The starting design is a nanobody modelled against an allene oxide cyclase barrel-like domain-containing protein from Actinomycetes.

Target sequence: MRRQTLLLRFEPRATPPTDDPPTFDVTSGPGTVTLLEGDEDGVPTSARYASHVTMTGEDTFEETGEITFDGGSFTLSTPIPGVMQEFPESGMVLGAVTWRVQGSGRFSGASGLVSSNFAFQTDGSGAIEEQVARIVLP

Starting nanobody: EVQLVESGGGVVQPGGSLRLSCAASGFTVGHSDMAWYRQAAGIERELIASILPDGSINYVDSVKGRFTISRDNSENTMYLQMNSLRAEDTGLYYCARHKALNPKKVYWGQGTLVTVSS

The predicted pose of the binder on its target:
């Protein structure tokens, strides 16, 4: 088994929330991929992602989606709720979430965990997200 | 603490004008989903105008062309200019802030009364 630790950097965009329960469609890409540690073979340089977020409480959420690379992808889900918090005087939302991921295509048989940390402005003027993915590959 | 304080209501003749103000504290008007609602006696509150952080503005048909929503971010204040007032515009006018992550949660002011009568 091989290991890779990847840093993925995105500028995501989300749709406005629906009324009940609040949901968001999130997209980003292309974003950058950097190998931080592990096997250099087959490391992509870019990625994109799309996900669907459902609020499960005032500050908690679930998420499903996909990170896509050239020739392969990871399907993602939340094993535990993510957290996001509004800061209304600054117009910022900050958040963090853990994803369990499974690979397809060139990543078939790969699995791992991803930690995502993000910030965005409620007026849509900017967003940043860094993801650290720790992947086990065949 | 989120607070909203309306002012500018009063008695006016049909065809007249009023300007309502909503002074806000505990949040920034320019970063928030802001709205005006009105309530006639015996009726549910009605959304009449909204302004979003990106500057997008929406009105219901009954006020379109007569009412103008605006904001002054340096004073943290939202306004409603009401022109060509009609008897059916009579009611309590509320400013509101919708929470960004849960728009069903609404922070309300106490309301300002507008009476249009001859």
């Amino acid at each position: 088994m091989r290991r890779q630790t990847l840093l993925l950097r995105f500028e995501p965009r989300a749709t406005p929330p629906t009324d009940d329960p609040p949901t968001f469609d999130v997209t980003s890409g292309p974003g950058t991929v950097t190998l931080l540690e592990g096997d250099e073979d087959g490391v992509p340089t870019s990625a994109r992602y799309a996900s669907h977020v459902t609020m499960t409480g005032e500050d908690t959420f679930e998420e499903t989606g996909e990170i896509t690379f050239d020739g392969g992808s990871f399907t993602l889900s939340t094993p535990i709720p993510g957290v996001m918090q509004e800061f209304p005087e600054s117009g910022m939302v900050l958040g963090a979430v853990t994803w369990r991921v499974q690979g397809s295509g060139r990543f078939s048989g790969a699995s791992g965990l991803v930690s995502s940390n993000f910030a965005f402005q409620t007026d849509g003027s900017g967003a940043i997200e860094e993801q650290v993915a720790r992947i086990v590959l065949p | 603490e989120v607070q909203l304080v309306e002012s500018g209501g009063g008695v006016v003749q049909p065809g007249g004008s009023l300007r309502l103000s909503c002074a806000a504290s505990g949040f920034t008007v320019g970063h928030s989903d802001m709205a005006w609602y009105r309530q006639a006696a015996g009726i549910e509150r009605e959304l009449i105008a909204s302004i979003l952080p990106d500057g997008s503005i929406n009105y219901v048909d009954s006020v379109k062309g007569r009412f103008t929503i605006s904001r002054d971010n340096s004073e943290n204040t939202m306004y409603l200019q009401m022109n060509s007032l009609r008897a059916e515009d009579t009611g309590l006018y509320y400013c509101a802030r919708h929470k960004a992550l849960n728009p069903k949660k609404v922070y309300w002011g106490q309301g300002t009364l507008v009476t249009v009568s001859s």

All structures and binding changes here come from computer prediction, with no laboratory measurement. Residues are numbered sequentially along each chain, without an antibody numbering scheme.

The binder's CDR3 loop meets an acidic surface, where its Arg97, Lys99 and Lys104 form salt bridges with target Glu86, Glu58 and Asp20, respectively. Binder Leu101 rests on the target's nonpolar Met84 and Val93. CDR1 lies along the target loops containing Glu89 and Thr122, while CDR2 touches target Asp123. Each trial mutates the best design so far.

Problem 1. Binder Arg97 pairs with target Glu86, and binder Asn102 touches target Pro22. What does Arg97→Tyr + Asn102→Ser do?

Solution. The variant is predicted to bind worse and is dropped. The model cannot place it reliably. Losing the salt bridge is a plausible cause, but the two mutations are not tested separately.

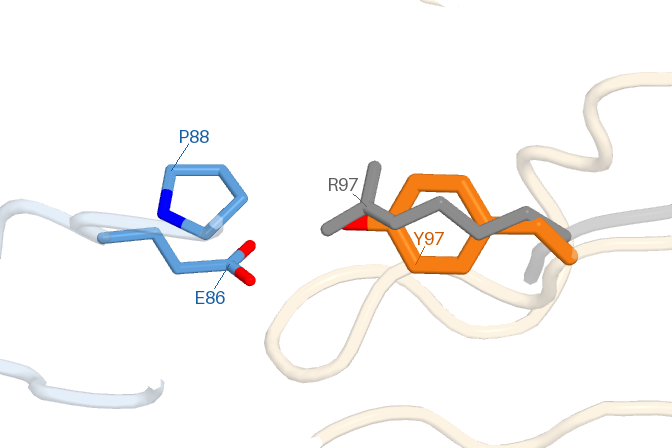
Arg97→Tyr, with the old side chain in gray, the new one in orange, and target Glu86 and Pro88 in blue. Here and below, any dashes link polar atoms that lie close in one sampled model; the text follows the consensus of the predictions, so the two can differ.

Problem 2. Binder Val106, in CDR3, has no consistent contact with the target. How does Val106→Pro fare?

Solution. The prediction is essentially unchanged, so valine stays. Binder Arg97 gains contact with target Pro88, but the new proline finds no steady partner, which may explain the indifference.

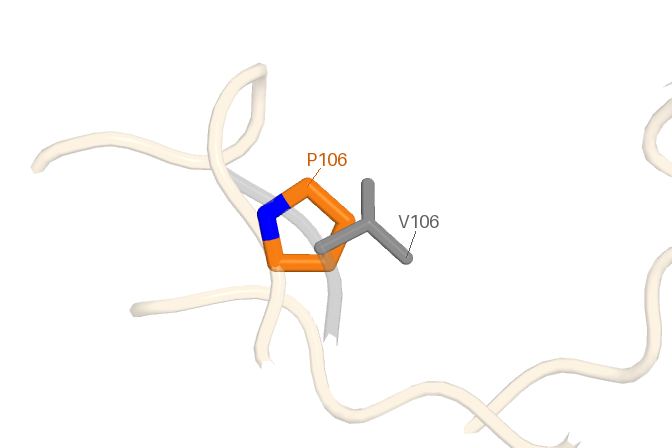
Val106→Pro, with no target residue near enough to draw.

Problem 3. In CDR1, binder His31 lies against target Ser90 and Gly91, and its backbone hydrogen-bonds to target Thr122. What follows from His31→Gln?

Solution. The calculation disfavors it, and histidine remains. No dependable pose emerges, so contacts cannot explain the result.

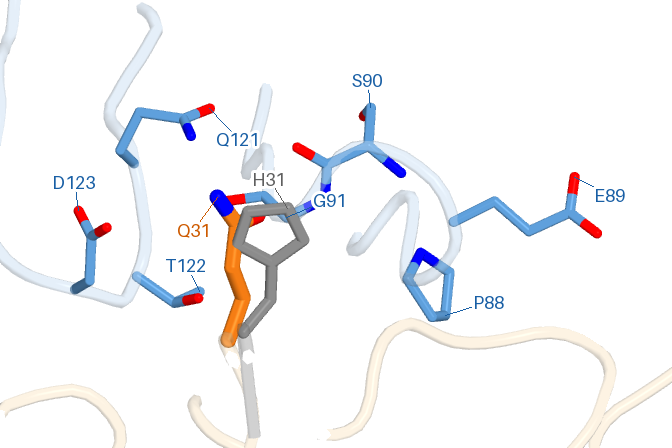
His31→Gln beside target Pro88 to Gly91 and Gln121 to Asp123.

Problem 4. Binder Leu101 touches target Met84 and Val93, while binder Lys104 pairs with target Asp20. What about Leu101→Gly + Lys104→Pro?

Solution. This pair comes out behind and is discarded. Its placement is uncertain, but removing a hydrophobic side chain and a positive charge could be costly, as could altering the loop's flexibility.

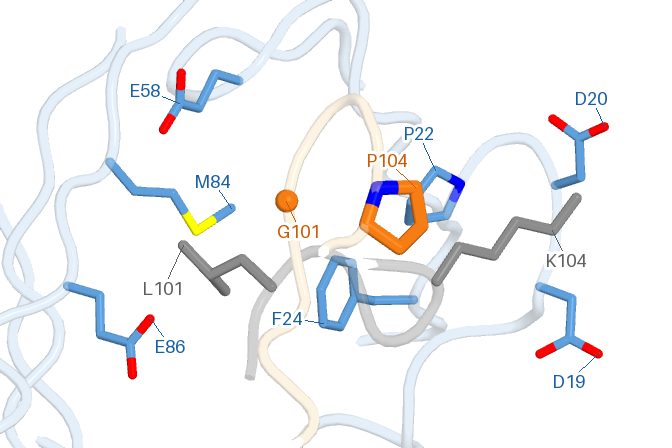
Leu101→Gly + Lys104→Pro overlaid on the earlier pose, near target Asp20, Phe24, Met84 and Glu86.

Problem 5. Binder Gly26 grazes target Pro88 and Glu89, and binder Lys99 forms a salt bridge with target Glu58. How does the model judge Gly26→Lys + Lys99→Asn?

Solution. The modelled interface improves, and both mutations are kept. Lys26 still only brushes the target, while Asn99 hydrogen-bonds to target Glu86. Binder Leu101 gains contact with target Gln85, and binder His31 leaves target Ser90. Engaging Glu86 may help, as may adding positive charge near Glu89.

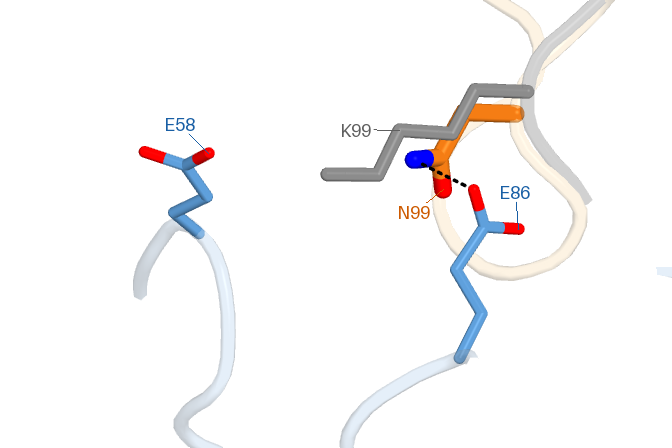
Lys99→Asn with target Glu58 and Glu86.

Problem 6. Binder Asn99 hydrogen-bonds to target Glu86. What happens with Asn99→Ser?

Solution. By the model, the variant is less likely to bind, so it is set aside. Serine keeps the bond, and binder Arg97 and Ala100 gain contacts with target Pro88 and Thr122, respectively. These contacts do not account for the decline.

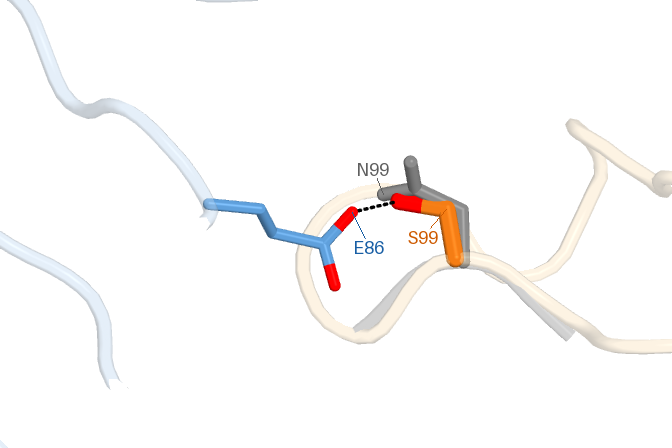
Asn99→Ser with target Glu86.

Problem 7. Starting again from binder Asn99 and its bond to target Glu86, what does Asn99→His do?

Solution. Histidine comes out ahead in the prediction and is carried forward. It lies against Glu86 without the hydrogen bond, and binder Leu101 now reaches target Phe24. The ring may fill this space better than the smaller polar side chains.

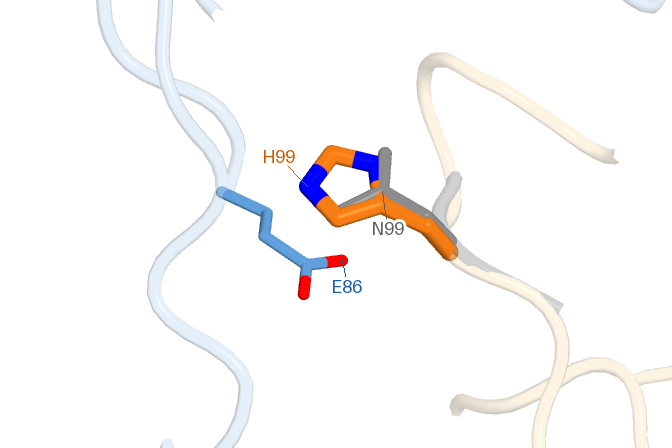
Asn99→His with target Glu86.

Problem 8. Binder His31 touches target Gly91 and bonds through its backbone to target Thr122. How does His31→Gly fare?

Solution. It is predicted to bind better and joins the best design so far. The backbone bond survives, although binder Thr28 loses its hydrogen bond to the backbone of target Glu89. Since glutamine was disfavored here, glycine's small size or backbone freedom may be what helps.

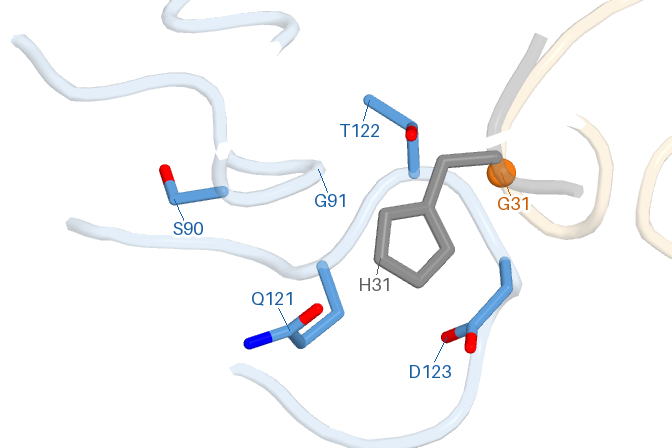
His31→Gly near target Ser90, Gly91 and Thr122.

Problem 9. Binder Lys26 skims target Pro88 and Glu89, and binder His99 rests on target Glu86. What comes of Lys26→Gly + His99→Arg?

Solution. The modelled interface deteriorates sharply, and neither is kept. Gly26 remains peripheral. Arg99 forms salt bridges with target Asp59 and Glu86 and bonds to the backbone of target Glu58. However, binder Ala100 loses its backbone bond to Glu86, and binder Val2 and Leu101 lose target Pro88 and Phe24, respectively. Accommodating arginine may displace its neighbors, though the glycine may share the blame.

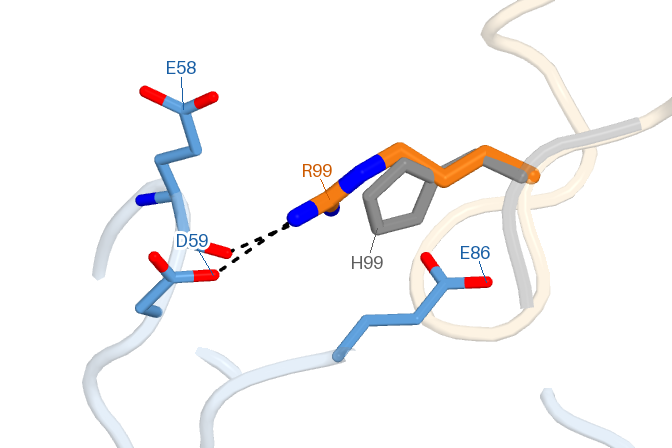
His99→Arg with target Glu58, Asp59 and Glu86.

Problem 10. Target Glu86 has a salt bridge to binder Arg97 and a hydrogen bond to the backbone of binder Ala100. What does Arg97→Lys + Ala100→Pro do?

Solution. The pair falls far behind in the prediction and is dropped. Lys97 keeps the salt bridge, but Pro100 leaves Glu86 for target Thr122. Despite new contacts elsewhere, binder Leu101 loses target Gln85 and Val93, and binder Thr28 loses its backbone bond with target Pro88. Proline has no amide hydrogen to donate, which probably contributes.

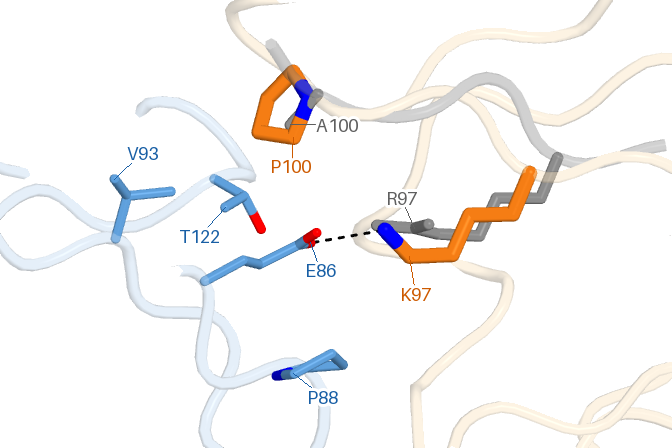
Arg97→Lys + Ala100→Pro with target Glu86, Pro88, Val93 and Thr122.

Problem 11. Binder Lys26 sits at the fringe of target Pro88 and Glu89. What is the effect of Lys26→Glu?

Solution. Predicted binding weakens, so lysine stays. The glutamate presses against Glu89, and binder Val2 loses contact with Pro88. Repulsion between the two acids is a likely cause.

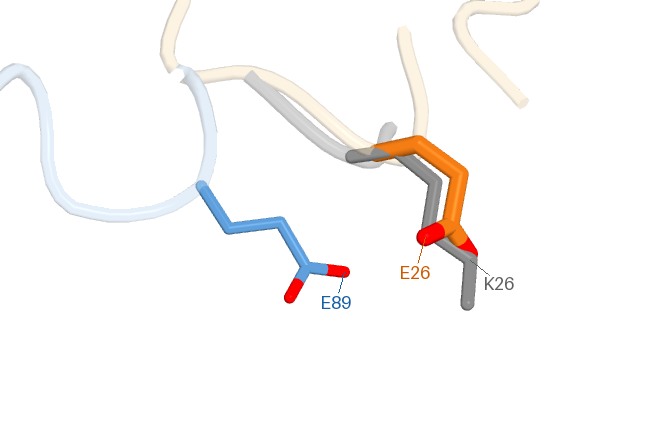
Lys26→Glu with target Glu89.

Problem 12. Binder Phe27 leans on target Pro88. How does Phe27→Arg fare?

Solution. The calculation strongly disfavors it, and phenylalanine is retained. Arginine only grazes target Pro88 and Glu89, while binder Thr28 trades its backbone bond with Pro88 for simple contact. Aromatic rings stack well against proline, and this one may also hold CDR1 in shape.

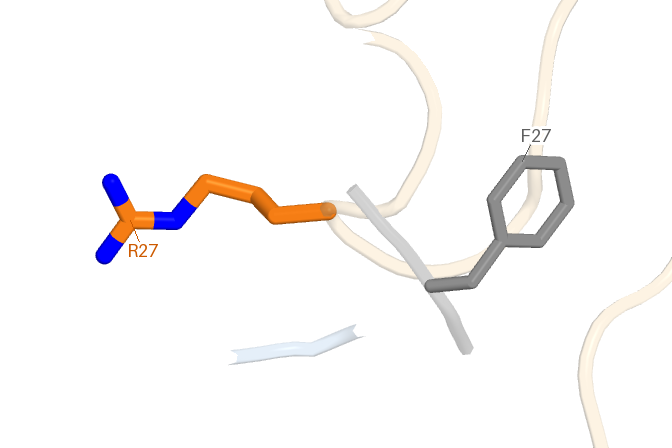
Phe27→Arg, with the earlier binder overlaid on the new pose and no target residue near enough to draw.

Problem 13. Binder His99 and Ala100 both touch target Glu86, the alanine also through a backbone hydrogen bond. What about His99→Lys + Ala100→Val?

Solution. The model finds this variant less likely to bind, and it is discarded. Lys99 turns to target Glu58, while Val100 touches target Glu86 and Thr122 without the backbone bond. Either mutation could loosen the hold on Glu86.

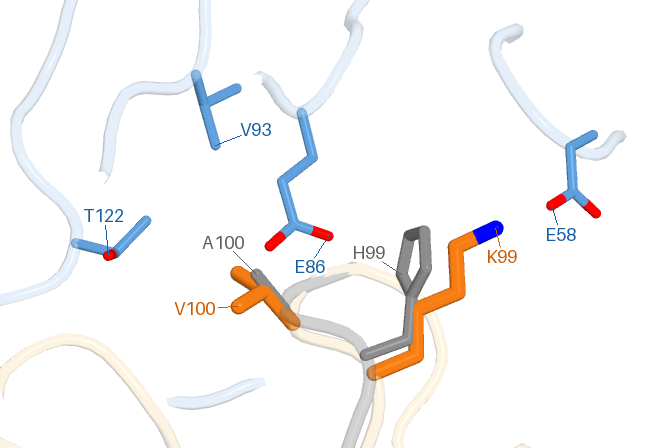
His99→Lys + Ala100→Val with target Glu58, Glu86, Val93 and Thr122.

Problem 14. Binder Lys26 makes only glancing contact with target Pro88 and Glu89. What does Lys26→Gly do alone?

Solution. It is predicted to bind worse, so lysine remains. Glycine gains a backbone hydrogen bond with Glu89, which leaves the decline unexplained by direct contacts. Together with trial 11, this suggests a longer-range attraction between lysine and the acidic target.

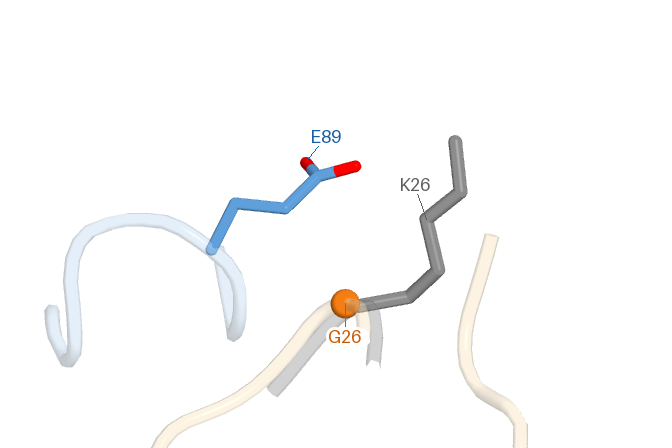
Lys26→Gly with target Glu89.

Problem 15. Binder Leu52, in CDR2, has no lasting target contact, while binder Leu101 touches target Phe24, Met84, Gln85 and Val93. What follows from Leu52→Arg + Leu101→Tyr?

Solution. The calculation favors the pair, and both are adopted. Arg52 finds no steady partner. Tyr101 keeps leucine's contacts, adds target Met55, Asp59 and Glu86, and hydrogen-bonds to Asp59 and the backbones of Met84 and Glu86. Binder His99 also gains a bond to Glu86, and binder Asn102 one to the backbone of target Glu58. Tyrosine's ring and hydroxyl seem suited to this partly polar pocket, although its effect is not isolated from arginine's.

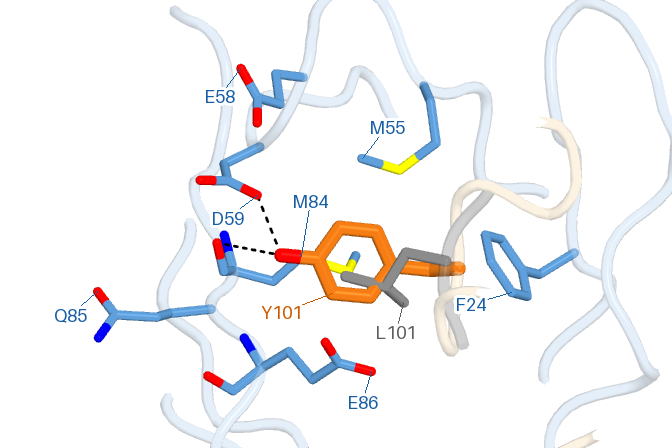
Leu101→Tyr among target Phe24, Met55, Asp59, Met84 and Glu86.

Problem 16. Binder Gly31 and Ala100 bond through their backbones to target Thr122 and Glu86, respectively. How does Gly31→Arg + Ala100→Gly fare?

Solution. Predicted binding is much worse, and the pair is rejected. Both bonds persist, and Arg31 adds hydrogen bonds to target Gln121 and the backbone of target Ser90. Yet binder Thr28, Tyr101 and Asn102 lose bonds to the target backbone at Pro88, Glu86 and Glu58, respectively. Added bulk in CDR1, a looser CDR3, or both may shift the fit.

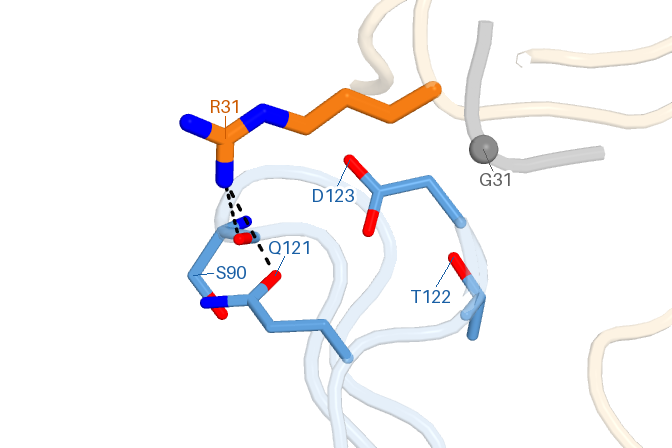
Gly31→Arg with target Ser90, Gln121, Thr122 and Asp123.

The best design overall comes from trial 15 and carries Gly26→Lys + His31→Gly + Leu52→Arg + Lys99→His + Leu101→Tyr. It is predicted to bind far better than the starting design, with moderate confidence in the modelled interface.

Final nanobody: EVQLVESGGGVVQPGGSLRLSCAASKFTVGGSDMAWYRQAAGIERELIASIRPDGSINYVDSVKGRFTISRDNSENTMYLQMNSLRAEDTGLYYCARHHAYNPKKVYWGQGTLVTVSS

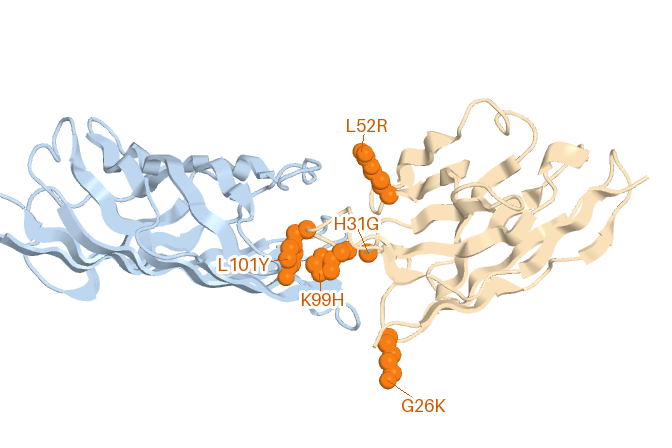
The final complex, with the target in pale blue, the binder in pale orange, and side chains that differ from the start as orange spheres.

Against this target, the predictions favor a CDR3 gathered around target Glu86: binder Arg97 for a salt bridge, His99 for ring packing and a hydrogen bond, and Ala100 for a small side chain with a free backbone amide. Binder position 101 appears to want a large, mostly hydrophobic side chain, with tyrosine reaching both the target's nonpolar patch and its Asp59. In the binder's CDR1, the model prefers a positive charge at 26, phenylalanine at 27 against target Pro88, and glycine at 31.

The predictions argue against an acid at binder position 26 or arginine at 27 and, less certainly because they come in paired mutations, long basic side chains at 99 or replacements for Ala100. Even on this acidic surface, variants that gain salt bridges or side-chain hydrogen bonds fall behind in the calculation when they give up backbone bonds at target Glu86 or Pro88.